# Designing a minibinder for a Bacillota MPN domain-containing protein

The target is an MPN domain-containing protein from Bacillota.

Target sequence: MKVQEKMKTYGSNTLTDSELISLIIGKRVKDRTAVEVADKVMESLPRQNLYYLGETCVQDLEAIYGVGEKSALALCAAIELGKRIRKSGVKLNAPDFSSPQNVASYLMEDMRFLSQEEFRAVYLTTKNQLIAVQTISRGSINASIAKGRDVLKYALRYNAAAIILAHNHPSGNPEPSHEDIAVTQRIADEGQIMEIPVLDHIIIGDGTYVSLCERGYI

Starting binder sequence: MSKREQELREFELAFLEEVDRYSGGKSGLSSEEFKAKNSRRLEKLFPDEAERMREIRELMRILREELGQ

The two are predicted to dock like this:
Amino acid sequence: MKVQEKMKTYGSNTLTDSELISLIIGKRVKDRTAVEVADKVMESLPRQNLYYLGETCVQDLEAIYGVGEKSALALCAAIELGKRIRKSGVKLNAPDFSSPQNVASYLMEDMRFLSQEEFRAVYLTTKNQLIAVQTISRGSINASIAKGRDVLKYALRYNAAAIILAHNHPSGNPEPSHEDIAVTQRIADEGQIMEIPVLDHIIIGDGTYVSLCERGYI
Amino acid sequence: MSKREQELREFELAFLEEVDRYSGGKSGLSSEEFKAKNSRRLEKLFPDEAERMREIRELMRILREELGQ
Repeated sequence: MKVQEKMKTYGSNTLTDSELISLIIGKRVKDRTAVEVADKVMESLPRQNLYYLGETCVQDLEAIYGVGEKSALALCAAIELGKRIRKSGVKLNAPDFSSPQNVASYLMEDMRFLSQEEFRAVYLTTKNQLIAVQTISRGSINASIAKGRDVLKYALRYNAAAIILAHNHPSGNPEPSHEDIAVTQRIADEGQIMEIPVLDHIIIGDGTYVSLCERGYI
Repeated sequence: MSKREQELREFELAFLEEVDRYSGGKSGLSSEEFKAKNSRRLEKLFPDEAERMREIRELMRILREELGQ
């Protein structure tokens, strides 16, 4: 069954990743089908994981035999549109960020696959509604120091009522180190002085998380 | 910028510099020492505890407007 007919008859949710990509690529390449080219796109991704398609640029895609400029532009546009759709859905369903699970769910797909640690601050209103998420530093939280100064500086700029800290462990294991706990307590002390409480620190693993507040460390 | 706003900005800069040393564990201060020291600084700047949050919020509002231009 042709991919177009399958989509029309059974819906887009029945298509494989390669079949979806083949429809975006569109026209047949002379000596290869669009599905064969889509398979090469998937094979080029780390772990053959679709997540990494979001990190490709036009030049990366054009390097794949059978992916011309038009197809690479179409793929990049579809990727960007998908990112915008996901972000728009979060705004419609703005979660209550007083729950660690809701914070972790909001951050999980942006942070679980990062190749290095990123330390972020989540700034909230008095009603625990999201104002902004700010990347504070990249690289090990222990080595680069979590920049309590920058956390507070942005809290003042955003007129935040409260802060939730977050970072990822590229290993996939969200268990906190001793320094993760120590840095969190120090930043919480600093926030207390400015009357901008640090409510939690969420550590993102690979589909898992730890809340330092739930563990009793803060 | 008013004289009061200047005082608050000077406090903010000095506090933020100390924050860098403290959050890195390089200040030598315990949690209690850090909090006590900085509470005394704030008490001097804002003797009326009831007004402290209002003054900080007003400074934040002014800074946000200047930065948003």

All structures and binding effects described here are computed, and none has been measured.

## Trial 1: L67F

What does L67F, near the end of the binder's third helix, do to the starting design?

Result: The modelled interaction is about as strong as before. Neither Leu67 nor Phe67 makes steady contact with the target, which may explain the indifference. Elsewhere, binder Tyr22 gains a backbone hydrogen bond to target Arg186, without evident benefit. The starting design remains the baseline, the best design so far.

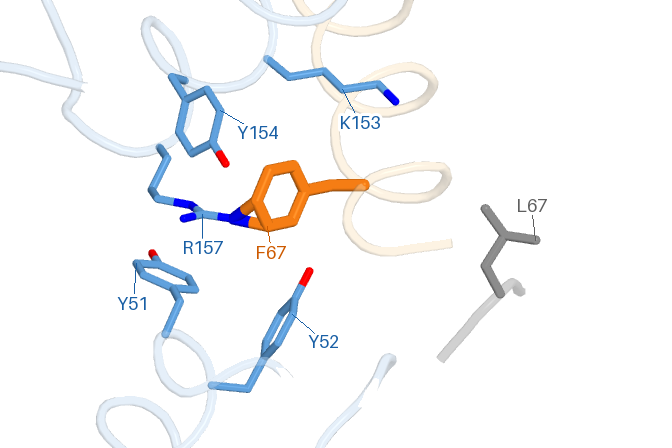
L67F near target Lys153, Tyr154 and Arg157, with the old binder laid onto the new pose; the old side chain is gray, the new one orange and target residues blue. Dashes in these pictures mark polar contacts in a single prediction; some don't hold up in repeat predictions, and the text doesn't count them.

## Trial 2: E7Q

Does it matter if E7Q removes a negative charge from the first helix?

Result: The variant is expected to be a stronger binder. Neither Glu7 nor Gln7 touches the target steadily, so the contacts do not explain the gain. E7Q joins the baseline.

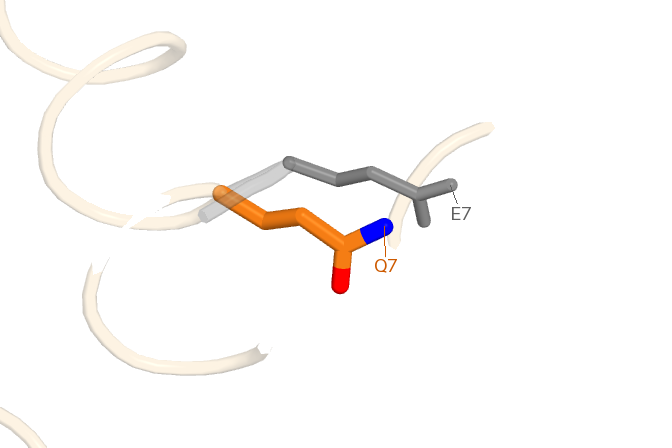
E7Q, with no target residue close enough to be drawn.

## Trial 3: V19I

What happens when V19I lengthens a side chain in the first helix?

Result: The modelled interaction gets weaker. Binder Val19 packs against target Gly148, Arg149, Leu152 and Glu190, whereas Ile19 keeps only Glu190. The pose shifts: the third helix gains contacts with target Met194 and Arg149, but binder Phe15 loses Leu152 and Met194. The site probably has little room for an extra carbon, so Val19 stays.

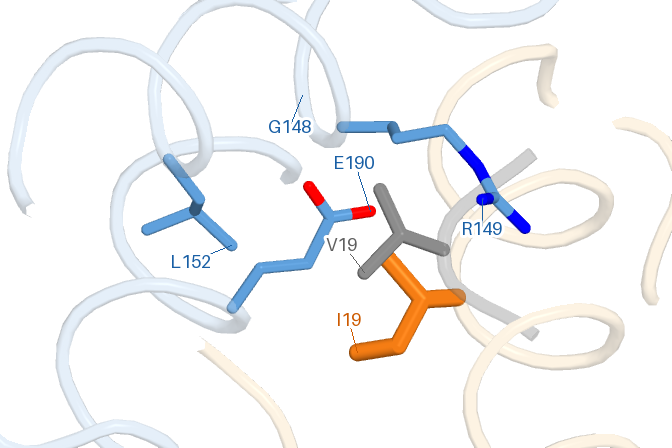
V19I beside target Gly148, Arg149, Leu152 and Glu190.

## Trial 4: I56N and R57M

How does the third helix respond to I56N and R57M together?

Result: This design is expected to be a much weaker binder, and it has no reliable pose. In the baseline, binder Ile56 grazes target Met194, while Arg57 hydrogen-bonds to target Asn159 and the backbone of Ala160. Methionine cannot donate those bonds, and asparagine is less suited to a greasy neighbour. Either change could be responsible, and both are dropped.

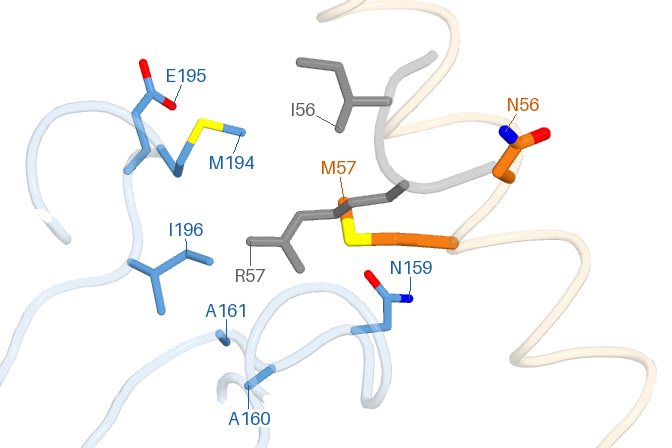
I56N and R57M laid onto the earlier pose, near target Asn159, Ala160 and Met194.

## Trial 5: F15I and S31V

What follows from pairing F15I in the first helix with S31V in the second?

Result: The modelled interaction gets far weaker, and the binder cannot be placed with confidence. Binder Phe15 normally covers a hydrophobic patch of target Leu152, Ile193 and Met194, and Ser31 hydrogen-bonds to target Asp189. Isoleucine may cover the patch poorly, and valine has no hydroxyl for the bond. The two effects cannot be separated, and neither mutation is kept.

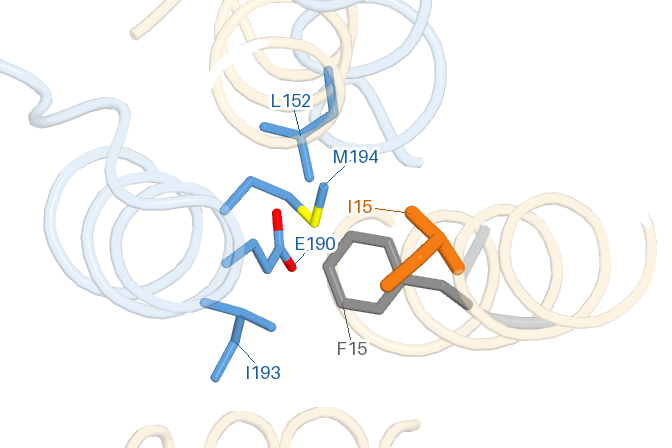
F15I laid onto the earlier pose, facing target Leu152, Ile193 and Met194.

## Trial 6: F15M and M53Q

And if F15M is combined with M53Q in the third helix?

Result: Predicted binding is essentially unchanged, but the pose is different. Binder Phe15 lay on its hydrophobic patch, and Met53 against target Met194 and Glu195. Neither Met15 nor Gln53 has a steady target contact, so the tie is no evidence that methionine does the ring's job. The baseline stands.

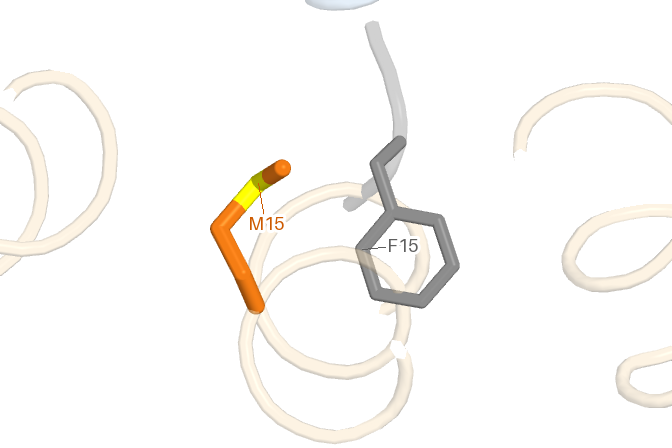
F15M, with the old binder laid onto the new pose and no target residue close enough to be drawn.

## Trial 7: M53R

What does a positive charge do when M53R introduces it alone?

Result: The variant is expected to bind about as well as the baseline. Binder Arg53 trades packing on target Met194 and Glu195 for a salt bridge with Glu195. As the pose shifts, the third helix gains contacts with target Lys153, Met194 and Ile196, while binder Phe15 loses Leu152 and Lys35 loses Ile193. Gains and losses may cancel, and the mutation is not adopted here.

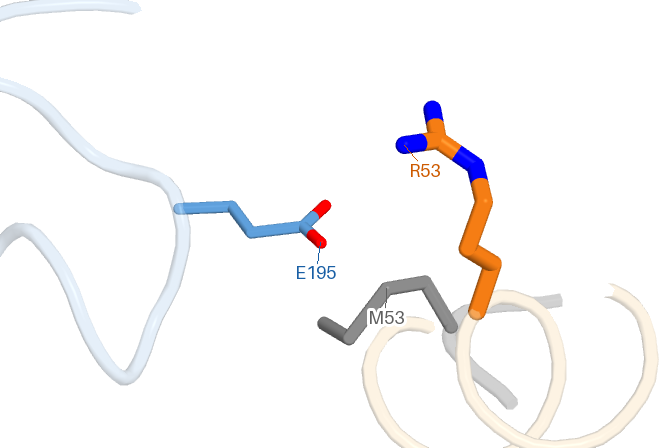
M53R beside target Glu195, with the old binder laid onto the new pose.

## Trial 8: F15R and S39D

How does the design fare with two new charges, F15R and S39D?

Result: A much weaker binder is predicted, with no dependable pose. Arginine brings a charge where binder Phe15 meets hydrophobic target side chains. Aspartate brings another where binder Ser39, in the second helix, brushes target Ile193. Both look ill matched, although this trial cannot divide the blame. Both are discarded.

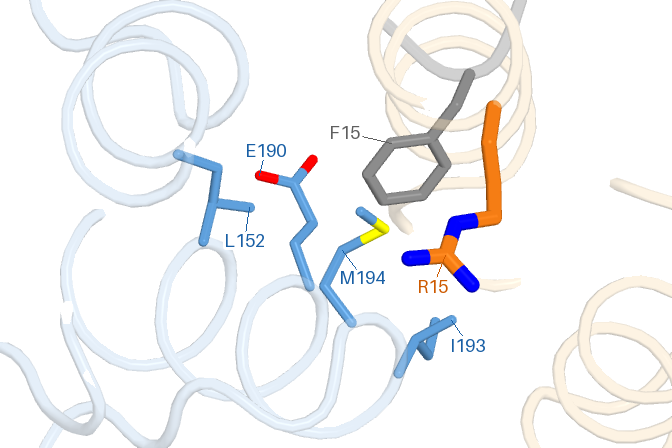
F15R near target Leu152, Glu190, Ile193 and Met194.

## Trial 9: E12Q and F15Y

What comes of two conservative mutations in the first helix, E12Q and F15Y?

Result: The modelled interaction weakens sharply, and no convincing pose emerges. Binder Glu12 rests against target Leu156, and glutamine keeps its shape while removing its charge. Tyr15 keeps the ring but adds a hydroxyl, which could be costly to bury against target Leu152, Ile193 and Met194. Neither mutation is isolated, and the baseline keeps Glu12 and Phe15.

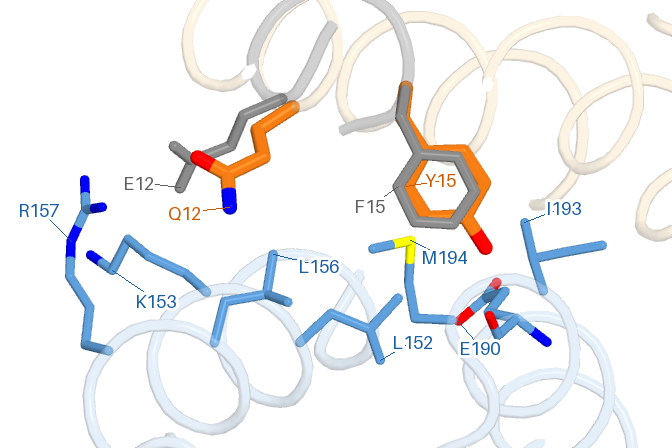
E12Q and F15Y laid onto the earlier pose, near target Leu152, Leu156, Ile193 and Met194.

## Trial 10: F15R

What does F15R do on its own?

Result: It is expected to make a far weaker binder, again without a trustworthy pose. Replacing binder Phe15 with arginine is therefore enough for a loss like that in trial 8, and the effect of S39D remains unknown. The likely reason is that target Leu152, Ile193 and Met194 suit a nonpolar ring and cannot compensate a buried charge. Phe15 stays.

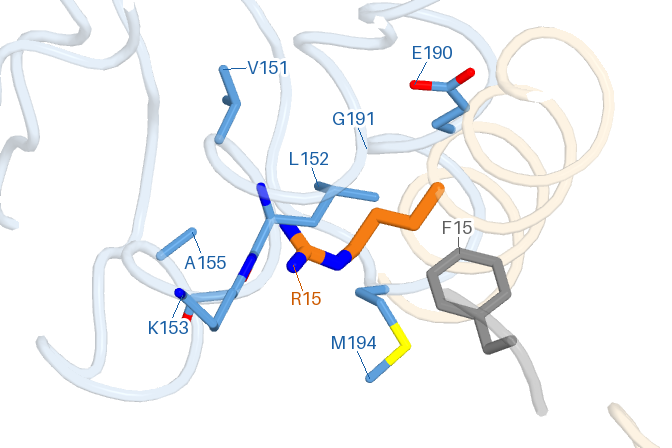
F15R laid onto the earlier pose, near target Leu152, Glu190 and Met194.

## Trial 11: D20N

What if D20N swaps an acid in the first helix for its amide?

Result: The modelled interaction becomes much weaker, leaving the binder's placement uncertain. Binder Asp20 packs against target Arg149 and forms a salt bridge with it. Asparagine is nearly the same size but neutral, which suggests that the charge is what matters. Asp20 is retained.

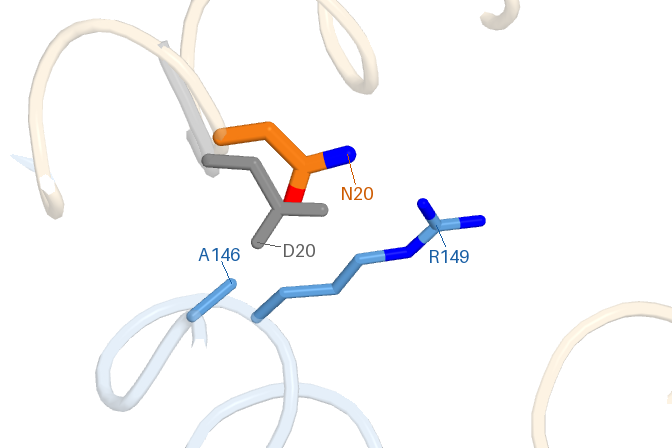
D20N beside target Ala146 and Arg149.

## Trial 12: N38D

Now consider the opposite swap: what does N38D do in the second helix?

Result: The design is expected to bind far more weakly, and its pose is unresolved. Binder Asn38 lies against target Ile193. A carboxylate there would probably give up water without gaining a partner, and target Asp189 and Glu190 may also repel it. The baseline keeps Asn38.

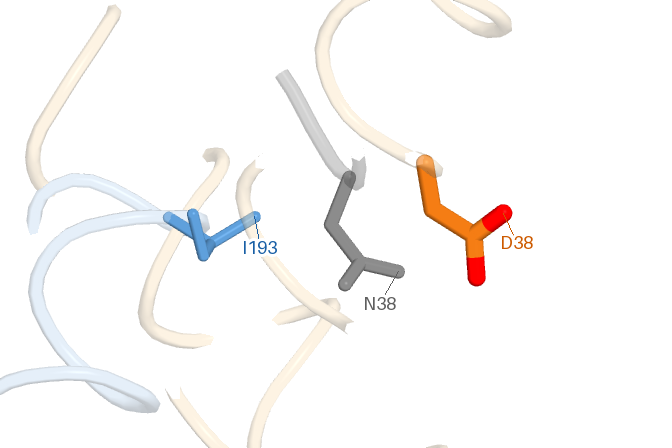
N38D laid onto the earlier pose, next to target Ile193.

## Trial 13: S39N

One position along, what is the effect of S39N?

Result: The modelled interaction gets stronger. Like the serine, binder Asn39 only skims target Ile193, so the benefit may be indirect. Binder Ser23 gains a hydrogen bond to the backbone of target Gly148, Ile56 gains packing on Glu195, and Leu59 on Met194. Meanwhile, binder Phe11 and Met53 lose Met194. S39N joins E7Q in the baseline.

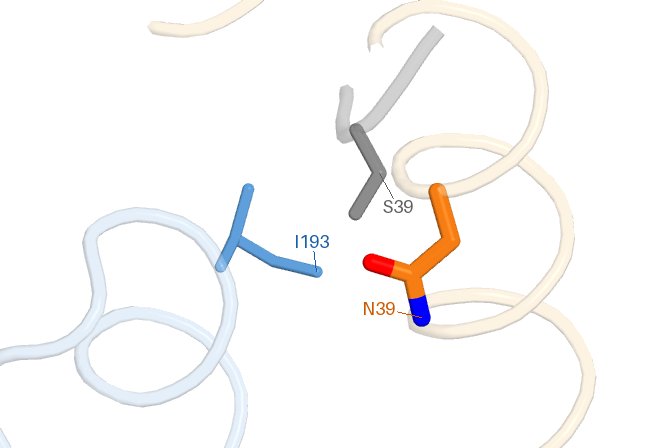
S39N next to target Ile193.

## Trial 14: M53R and M60H

What happens when M53R returns, this time with M60H in the same helix?

Result: A much stronger binder is expected. Binder Arg53 forms a salt bridge with target Glu195, which Met53 scarcely reached. Binder His60 keeps the packing that Met60 made on target Leu156 and Ile196, and exchanges packing on Met194 for a hydrogen bond to its backbone. Elsewhere, binder Ile56 gains Met194 and Phe15 loses Leu152.

Histidine plausibly suits a site that offers both nonpolar side chains and a backbone partner. However, M60H is never tried alone, and M53R made no difference on an earlier baseline, so the credit belongs to the pair. Both are carried forward.

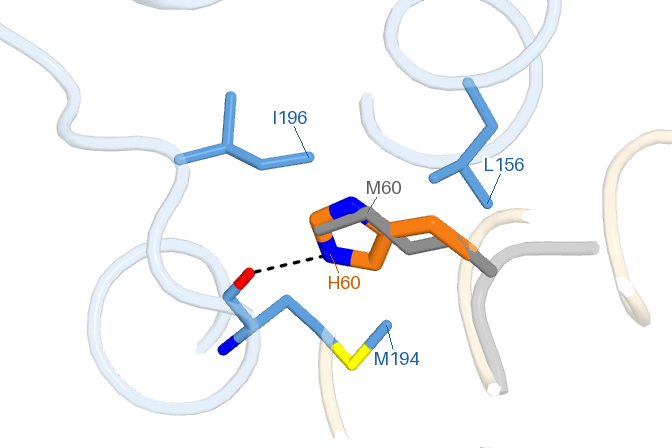
M60H among target Leu156, Met194 and Ile196.

## Trial 15: L63M

What does L63M, a change between nonpolar residues in the third helix, do?

Result: The modelled interaction grows stronger. Binder Leu63 and Met63 both pack against target Leu156. The flexible, unbranched methionine may fit more comfortably, but the contacts do not reveal why it helps. L63M is kept.

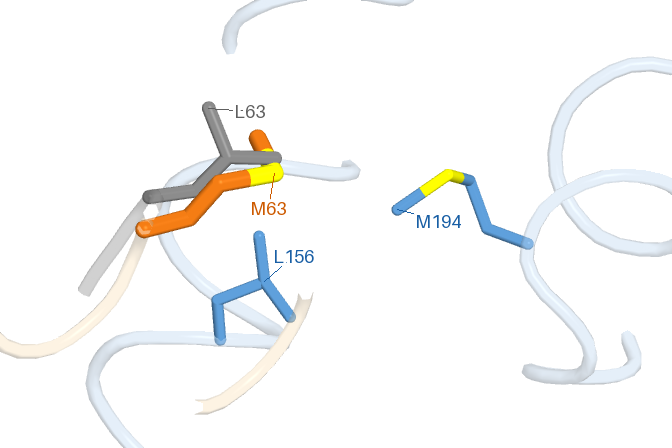
L63M near target Leu156 and Met194.

## What this target wants from a binder

The best design carries E7Q, S39N, M53R, M60H and L63M. It has a confidently modelled interface and is expected to be a far stronger binder than the starting design.

Final binder sequence: MSKREQQLREFELAFLEEVDRYSGGKSGLSSEEFKAKNNRRLEKLFPDEAERRREIRELHRIMREELGQ

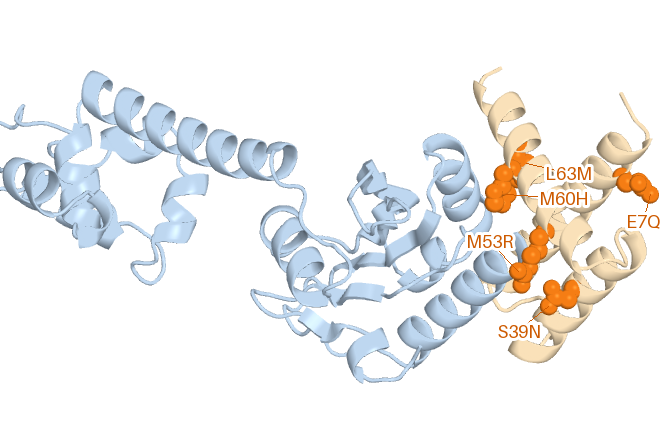
The final complex, with the target pale blue, the binder pale orange and side chains that differ from the start as orange spheres.

In the binder's first helix, the predictions favor Phe15 on target Leu152, Ile193 and Met194, a compact Val19 against Gly148 and Arg149, and a negative Asp20 paired with Arg149. Binder Tyr22, Ser23, Ser31 and Lys35 supply hydrogen bonds and a salt bridge around target Arg186, Asp189 and Glu190, although none is tested alone. Near target Ile193, neutral asparagines are favored at binder positions 38 and 39. Gln7 is preferred without any visible contact.

In the third helix, the predictions favor nonpolar packing, with Ile56 and Leu59 on target Met194 and Met63 on Leu156. They also favor His60, bonded to the backbone of Met194, in combination with Arg53, although the Arg53 salt bridge is not among the final model's contacts.

The predictions argue against arginine at binder position 15, extra bulk at 19, loss of the charge at 20 and an acid at 38. The pairs I56N with R57M, F15I with S31V, and E12Q with F15Y are also disfavored, though only as pairs.